A tyrosine, with its broad aromatic ring, sits on a helix beside a stretch of β-sheet in the profilin-1A-like protein of Sycon ciliatum. That protein is our target, and the binder is a 70-residue miniprotein that lays two helices across this surface. All the structures and outcomes here come from computational prediction, and none has been tested in the laboratory.

Target sequence: MSWQQYVDYLLGTKCVTKAAILGLSNGQVWATTPGFAVSAIEVGVLRNAYQNPEDLYSNGLIVAGMHFVFLRRSGESALYGRKGANSGGVCICKTLTALIVGYYENGIQPGSCNAVVEKLGDYLREQHY

Starting binder sequence: DREEIKRELIRIIDSLYEIRWRLAQIFGRLARSASGEDAEEIKRIAHRTLRILSRILFRLFQILERLEND

Structure prediction before any mutation:
């Protein structure tokens, strides 16, 4: 399955509005949703945040130029963020080699987005990614 | 009722979200205009304040999710 097929899978769940998969080491875009631009700088900041996630409470999560309040870490791999109550949120899941980013707009349950993004993350880790 | 409480909670969350980011901007400007120990004290206050606000927002979002899932 290509990286774009994984992004298309997330979008097809209807629990994720925009998705991207980025190379963890260099922030290279492996696949994304058209117009959803997660920068290499943003990936670098997110990668480093996993080493000290307490700083995220102060700094927030910045994804595709959007600012999210950091809510919590789930396990060792997932970060949850929200904007306003009528806006949207983000789930970021780290694997060995990639970051999986799922963004959802208002009207989607945050738990639904989080679950499908983390499930893909678990699958990719099982495939040694 | 439940719908009215949910709408009020949404308004509070959105206001706190805006306040949090406005404070972050203000703290940044104050820290850049200060020097030495004053700048470091402002950064410590900013970190603690923004962390508290983020944790409050997390709790409010948890409540909102329960109301939406009910």

The target's tyrosine is Tyr57, flanked by Glu54, Asp55 and Ser58. The nearby strands present Val69, Leu71, Arg72 and Arg82, and a loop adds Lys83, Gly84 and Ala85. The binder's first helix reaches the loop and Val69, while its second runs from Tyr57 across Leu71. Each round makes mutations in the best binder so far, called the template, and is judged against it.

Round 1 combines R20E and F58Y, and the variant is inferior by the score. In the template, the binder's Arg20 hydrogen-bonds to the backbone of the target's Tyr57 and Ser58, and its Phe58 rests on the target's Leu71 and Arg72. Glutamate cannot donate those bonds, and tyrosine adds a hydroxyl that needs a partner. The variant has no reliable pose, and either change could be responsible.

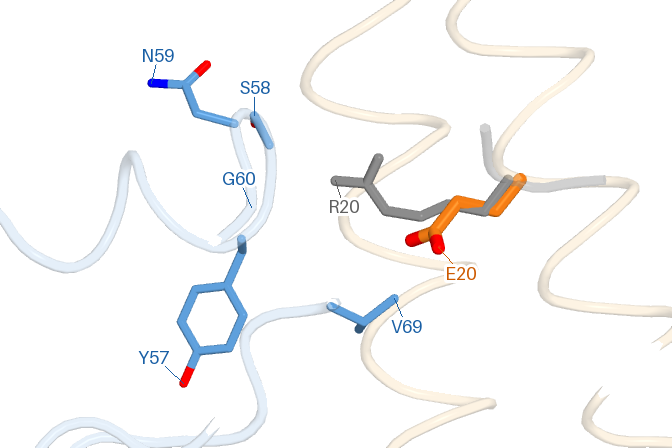
R20E near the target's Tyr57, Ser58 and Val69, overlaid on the earlier pose, with the old side chain gray, the new one orange and target residues blue. In every panel, a dashed line is a polar contact in that particular model; the text follows the consensus of the predictions, so the two can differ.

Round 2 makes E68P, and the score is essentially unchanged. The binder's Glu68 only grazes the target's Gln109, and proline makes no lasting contact, although the binder's Glu65 gains a salt bridge to the target's Arg82. Proline disrupts helices, but so near the chain's end there is probably little to disrupt. The template stays.

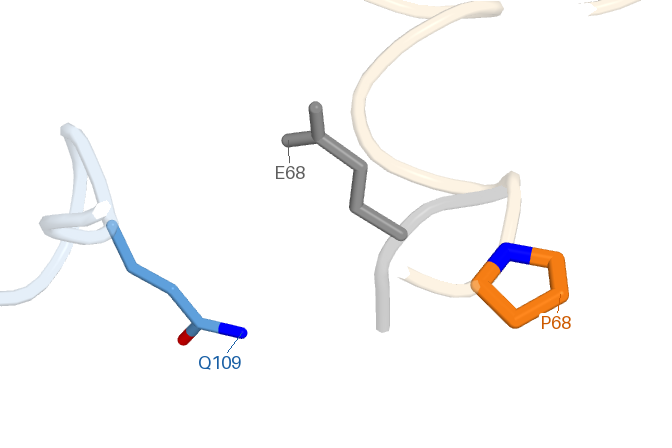
E68P beside the target's Gln109.

In round 3, W21I with E65M proves inferior by the score. The binder's Trp21 lies against the target's His67, and its Glu65 brushes the target's Pro110 and Gly111. With a smaller side chain at one position and a charge removed at the other, no dependable pose emerges, so the loss cannot be traced to a contact.

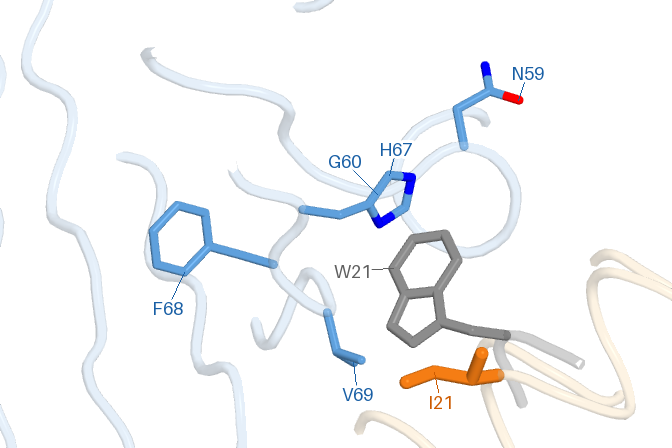
W21I near the target's His67, Phe68 and Val69.

Round 4 tries R32E, which scores about level with the template and is not kept. Neither side chain at this first-helix position holds a contact with the target, which likely explains why reversing the charge matters so little.

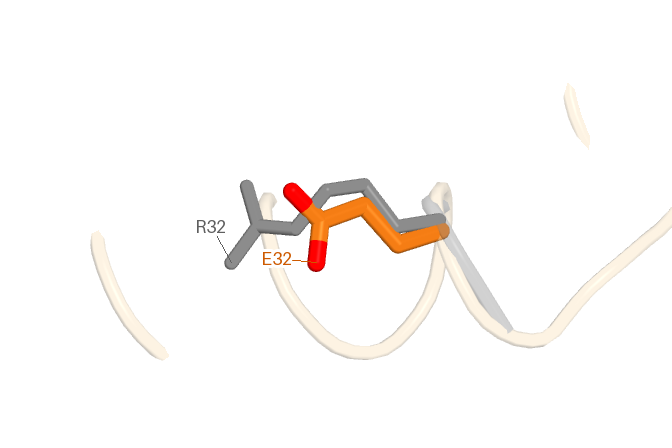
R32E, with the old binder laid onto the new pose and no target residue close enough to draw.

E68W, in round 5, makes no real difference to the score. The binder's glancing contact with the target's Gln109 disappears, and the tryptophan finds no stable resting place. A large hydrophobic ring offers little without a surface to cover.

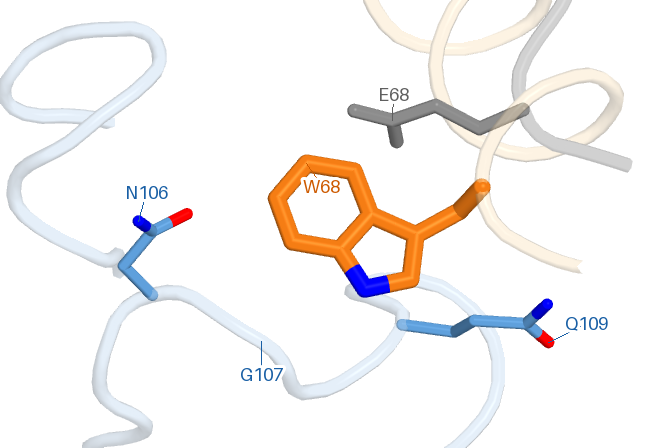
E68W near the target's Asn106, Gly107 and Gln109.

Round 6 pairs L57E with F61Y and comes out roughly even. The binder's Leu57 sits on the target's Val69, whereas glutamate only skims Val69 and Leu71. Tyrosine at binder position 61 keeps the phenylalanine's contacts with the target's Leu71, Arg82, Gly84 and Ala85, and adds hydrogen bonds to the backbone of the last two. Gains and losses may cancel, but the pair does not reveal either mutation's own effect. Neither is kept.

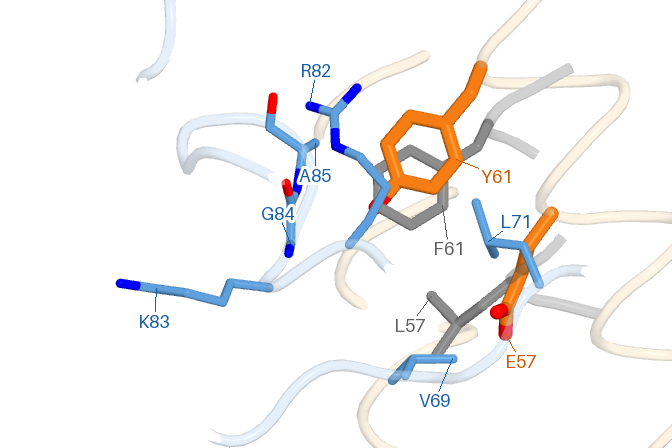
F61Y and L57E against the target's Val69, Leu71 and Arg82 to Ala85.

Round 7 brings W21N and R51K, and by the score this design is superior. Asparagine gives up the tryptophan's contact with the target's His67 and just reaches Val69. Lysine does what arginine did, forming a salt bridge with the target's Glu54 and leaning on Tyr57. Elsewhere, the binder's Tyr17, Ser54 and Phe58 gain packing on the target's Gly84, Leu71 and Tyr80, respectively. The helices may be settling more closely, though similar contacts appear in rounds with no gain. Both mutations enter the template and share the credit.

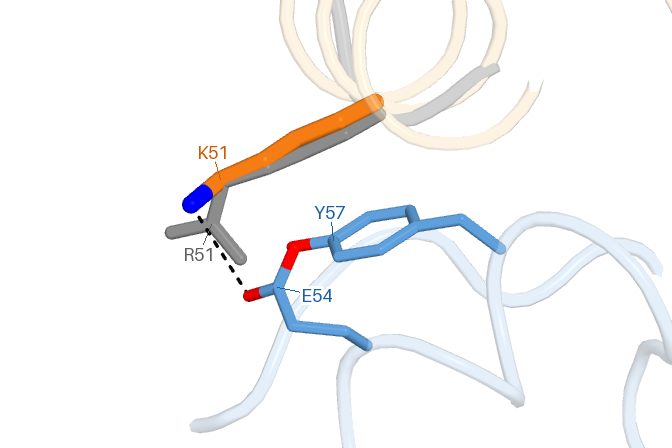
R51K beside the target's Glu54 and Tyr57, with the old binder laid onto the new pose.

F58M and E68R, in round 8, leave the score much where it was. Methionine still covers the target's Leu71 and Arg72 but misses Tyr80. Arginine trades the glutamate's hydrogen bond with the target's Gln109 for bonds to Asn86 and the Ala85 backbone, while approaching the like-charged Arg82. A flexible hydrophobic residue seems tolerable at binder position 58, at least in this pairing, but the template is unchanged.

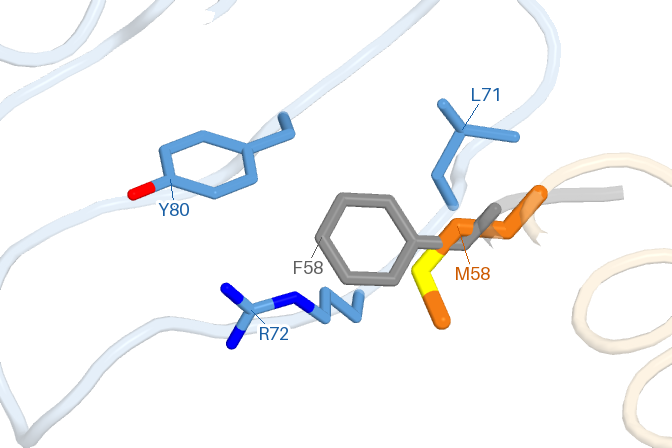
F58M over the target's Leu71, Arg72 and Tyr80.

Round 9 makes Y17D alone, and the result is far inferior by the score. The binder's Tyr17 spreads over the target's Val69, Lys83 and Gly84, and with aspartate there the complex has no trustworthy pose. A short, charged side chain presumably cannot cover that surface, even with a lysine nearby to attract it.

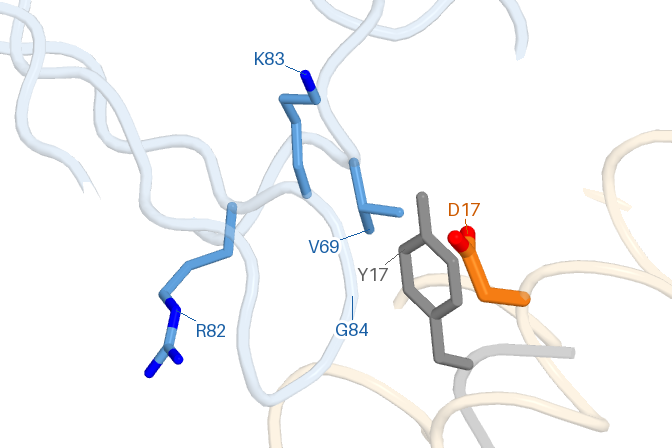
Y17D facing the target's Val69, Arg82, Lys83 and Gly84.

Round 10 joins R20E to L50P, giving a design that scores as greatly inferior. The binder's Arg20 bonds to the backbone of the target's Tyr57 and Ser58 and touches Val69, while its Leu50 packs against Tyr57 and Ser58. No convincing pose remains. A negative charge near backbone carbonyls and a proline in mid-helix are both plausible causes.

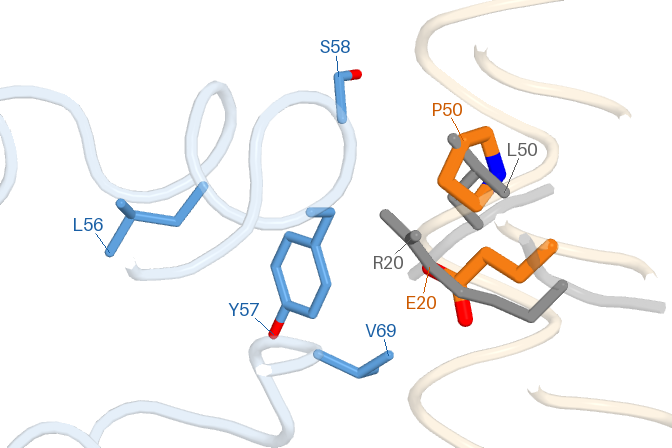
R20E and L50P around the target's Tyr57, Ser58 and Val69.

In round 11, Y17D comes with F58W, and the pair is inferior by the score. The binder's rings that cover the target's Val69 and Leu71 both change, and the pose is again unresolved. Since Y17D does damage by itself, we learn little about the tryptophan.

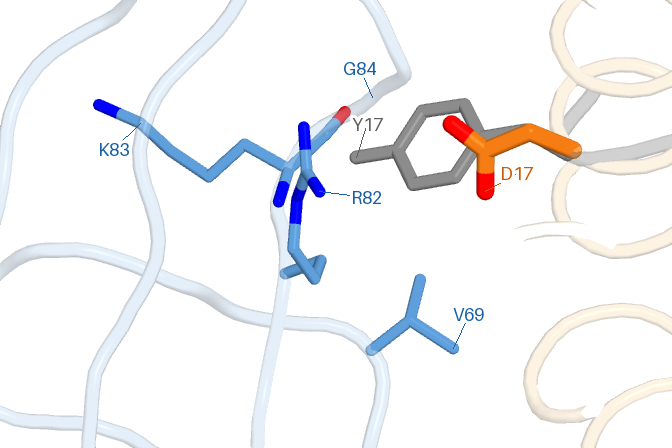
Y17D near the target's Val69 and Arg82 to Gly84.

Round 12 tests H47K, with no appreciable change in score. The binder's His47 hydrogen-bonds to the target's Ser58, and lysine instead forms a salt bridge with Asp55. One polar contact apparently substitutes for another, and the template keeps its histidine.

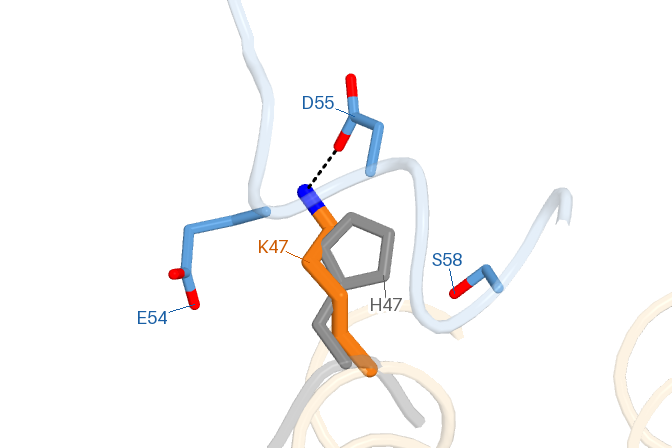
H47K among the target's Glu54, Asp55 and Ser58.

R20K, the mutation of round 13, is inferior by a wide margin. The charge is preserved, yet no credible pose is found. Arginine's flat guanidinium group can bond to the backbone of the target's Tyr57 and Ser58 together. Lysine may bring a charge close to the target's hydrophobic Val69 without making the bonds that compensate for it.

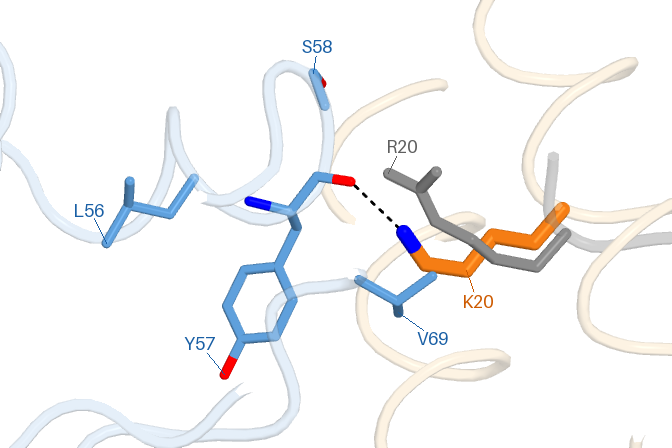
R20K near the target's Tyr57, Ser58 and Val69.

Round 14 introduces L50N and K51F, and the score marks the variant as far inferior. Both original binder residues press on the target's Tyr57, and Lys51 also pairs with Glu54. Asparagine is polar and a poor helix former, and phenylalanine cannot make a salt bridge. Either might explain why the pose becomes uncertain.

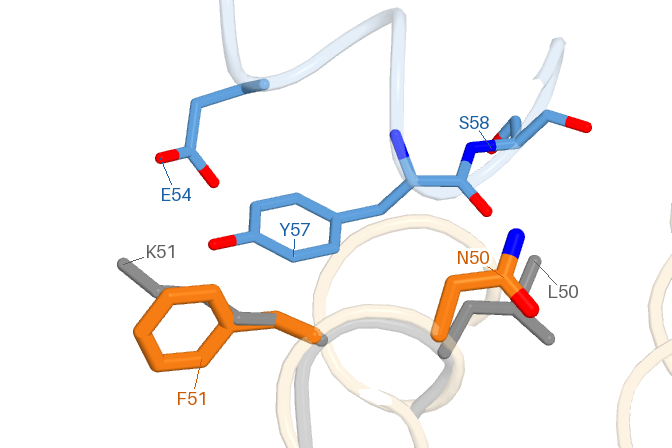
K51F and L50N by the target's Glu54, Tyr57 and Ser58, overlaid on the earlier pose.

Round 15 combines Y17T with F58Q and is inferior by the score. Here a pose survives, so we can see what is lost. Threonine scarcely reaches the target's Val69 and Lys83. Glutamine touches the target's Leu71 and bonds to its backbone, but leaves Arg72 and Tyr80. The binder's Ser54 and Glu65 lose contacts too. One new hydrogen bond seems poor compensation for two aromatic rings.

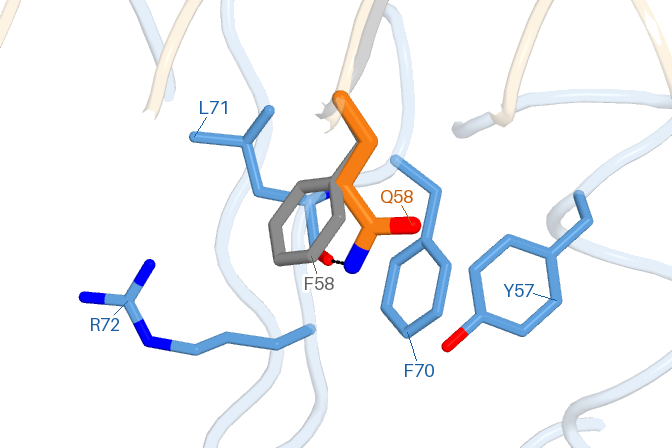
F58Q near the target's Leu71 and Arg72, with the old binder laid onto the new pose.

In round 16 the mutation is S54A, and it is far superior by the score. The binder's Ser54 lies against the target's Tyr57 and Leu71 and hydrogen-bonds to the Phe70 backbone. Alanine keeps the packing and drops the bond, while the binder's His47 gains packing and a hydrogen bond with the target's Asp55. Burying a hydroxyl between nonpolar side chains probably costs more than its bond repays, and alanine also favors a helix. S54A joins the template.

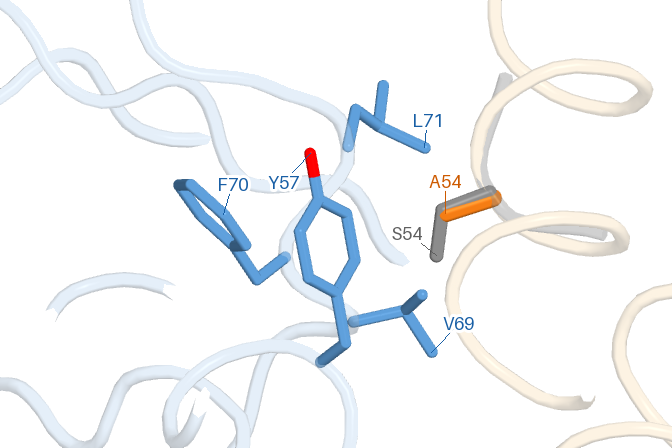
S54A among the target's Tyr57, Val69, Phe70 and Leu71.

Round 17 makes R20I, another design that is superior by the score. Isoleucine loses the arginine's bonds to the backbone of the target's Tyr57 and Ser58 but keeps the contact with Val69. The binder's Leu57 gains packing on the target's Leu71, and its Phe61 leaves Gly84. Those backbone bonds are therefore dispensable, at least with the binder's Ala54 in place. The position seems to accept a charge only when it is well bonded, and to suit a nonpolar residue better still. R20I is carried forward.

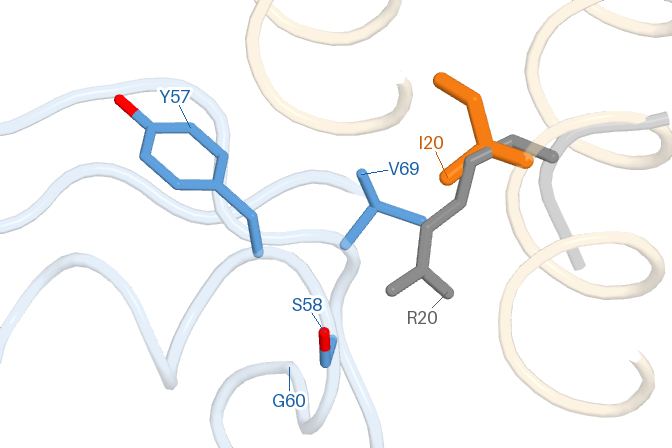
R20I near the target's Tyr57, Ser58, Gly60 and Val69.

Round 18 tries F61Y on its own, and it scores as inferior. Tyrosine retains the phenylalanine's contacts with the target's Arg82 and Ala85, and adds packing on Gly84 and a hydrogen bond to the Lys83 backbone. These contacts do not explain the decline. As in round 6, extra bonding to this loop brings no net gain, so phenylalanine stays.

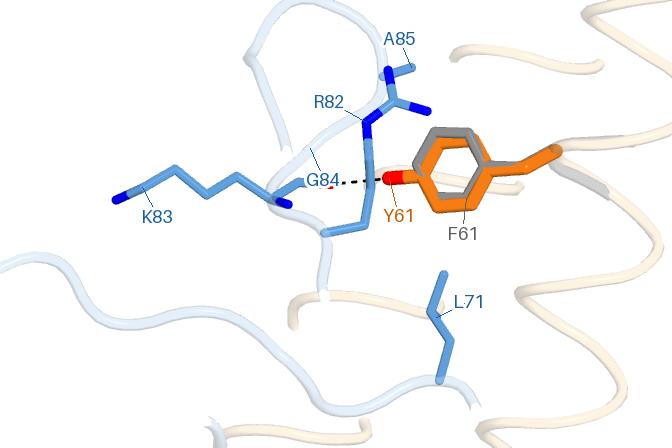
F61Y beside the target's Leu71 and Arg82 to Ala85.

The best design overall is the one from round 17, carrying R20I, W21N, R51K and S54A. It is far superior to the start by the score, and its interface is predicted with confidence.

Final binder sequence: DREEIKRELIRIIDSLYEIINRLAQIFGRLARSASGEDAEEIKRIAHRTLKILARILFRLFQILERLEND

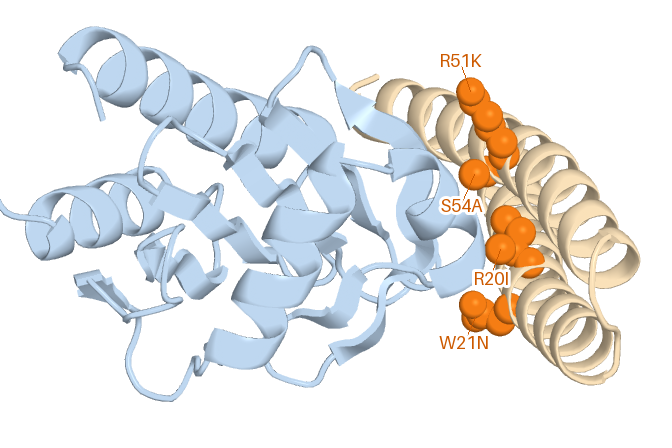
The final complex, with the target pale blue, the binder pale orange and the side chains that differ from the start as orange spheres.

For this target, the predictions favor a nonpolar center over Tyr57, Val69 and Leu71. The binder supplies it with a small alanine at 54, hydrophobic side chains at 20, 50 and 57, and phenylalanine at 58, where methionine may also serve. Toward the target's Lys83 to Ala85 loop, they favor the broad ring of the binder's Tyr17 and phenylalanine rather than tyrosine at 61. The binder's Ile10, Ile13 and Asp14 also meet Ala85, though they are never varied.

Polar residues are favored at the rim, with a positive charge at binder position 51 for the target's Glu54, and histidine or lysine at 47 for its Asp55. Binder positions 32 and 68 appear to matter little. The predictions argue against a short, charged residue at 17, lysine at 20 and a hydroxyl at 54, and, from paired mutations only, against glutamate at 20 and proline or asparagine at 50. Across the site, they tend to reward well-fitted nonpolar packing more than an extra hydrogen bond.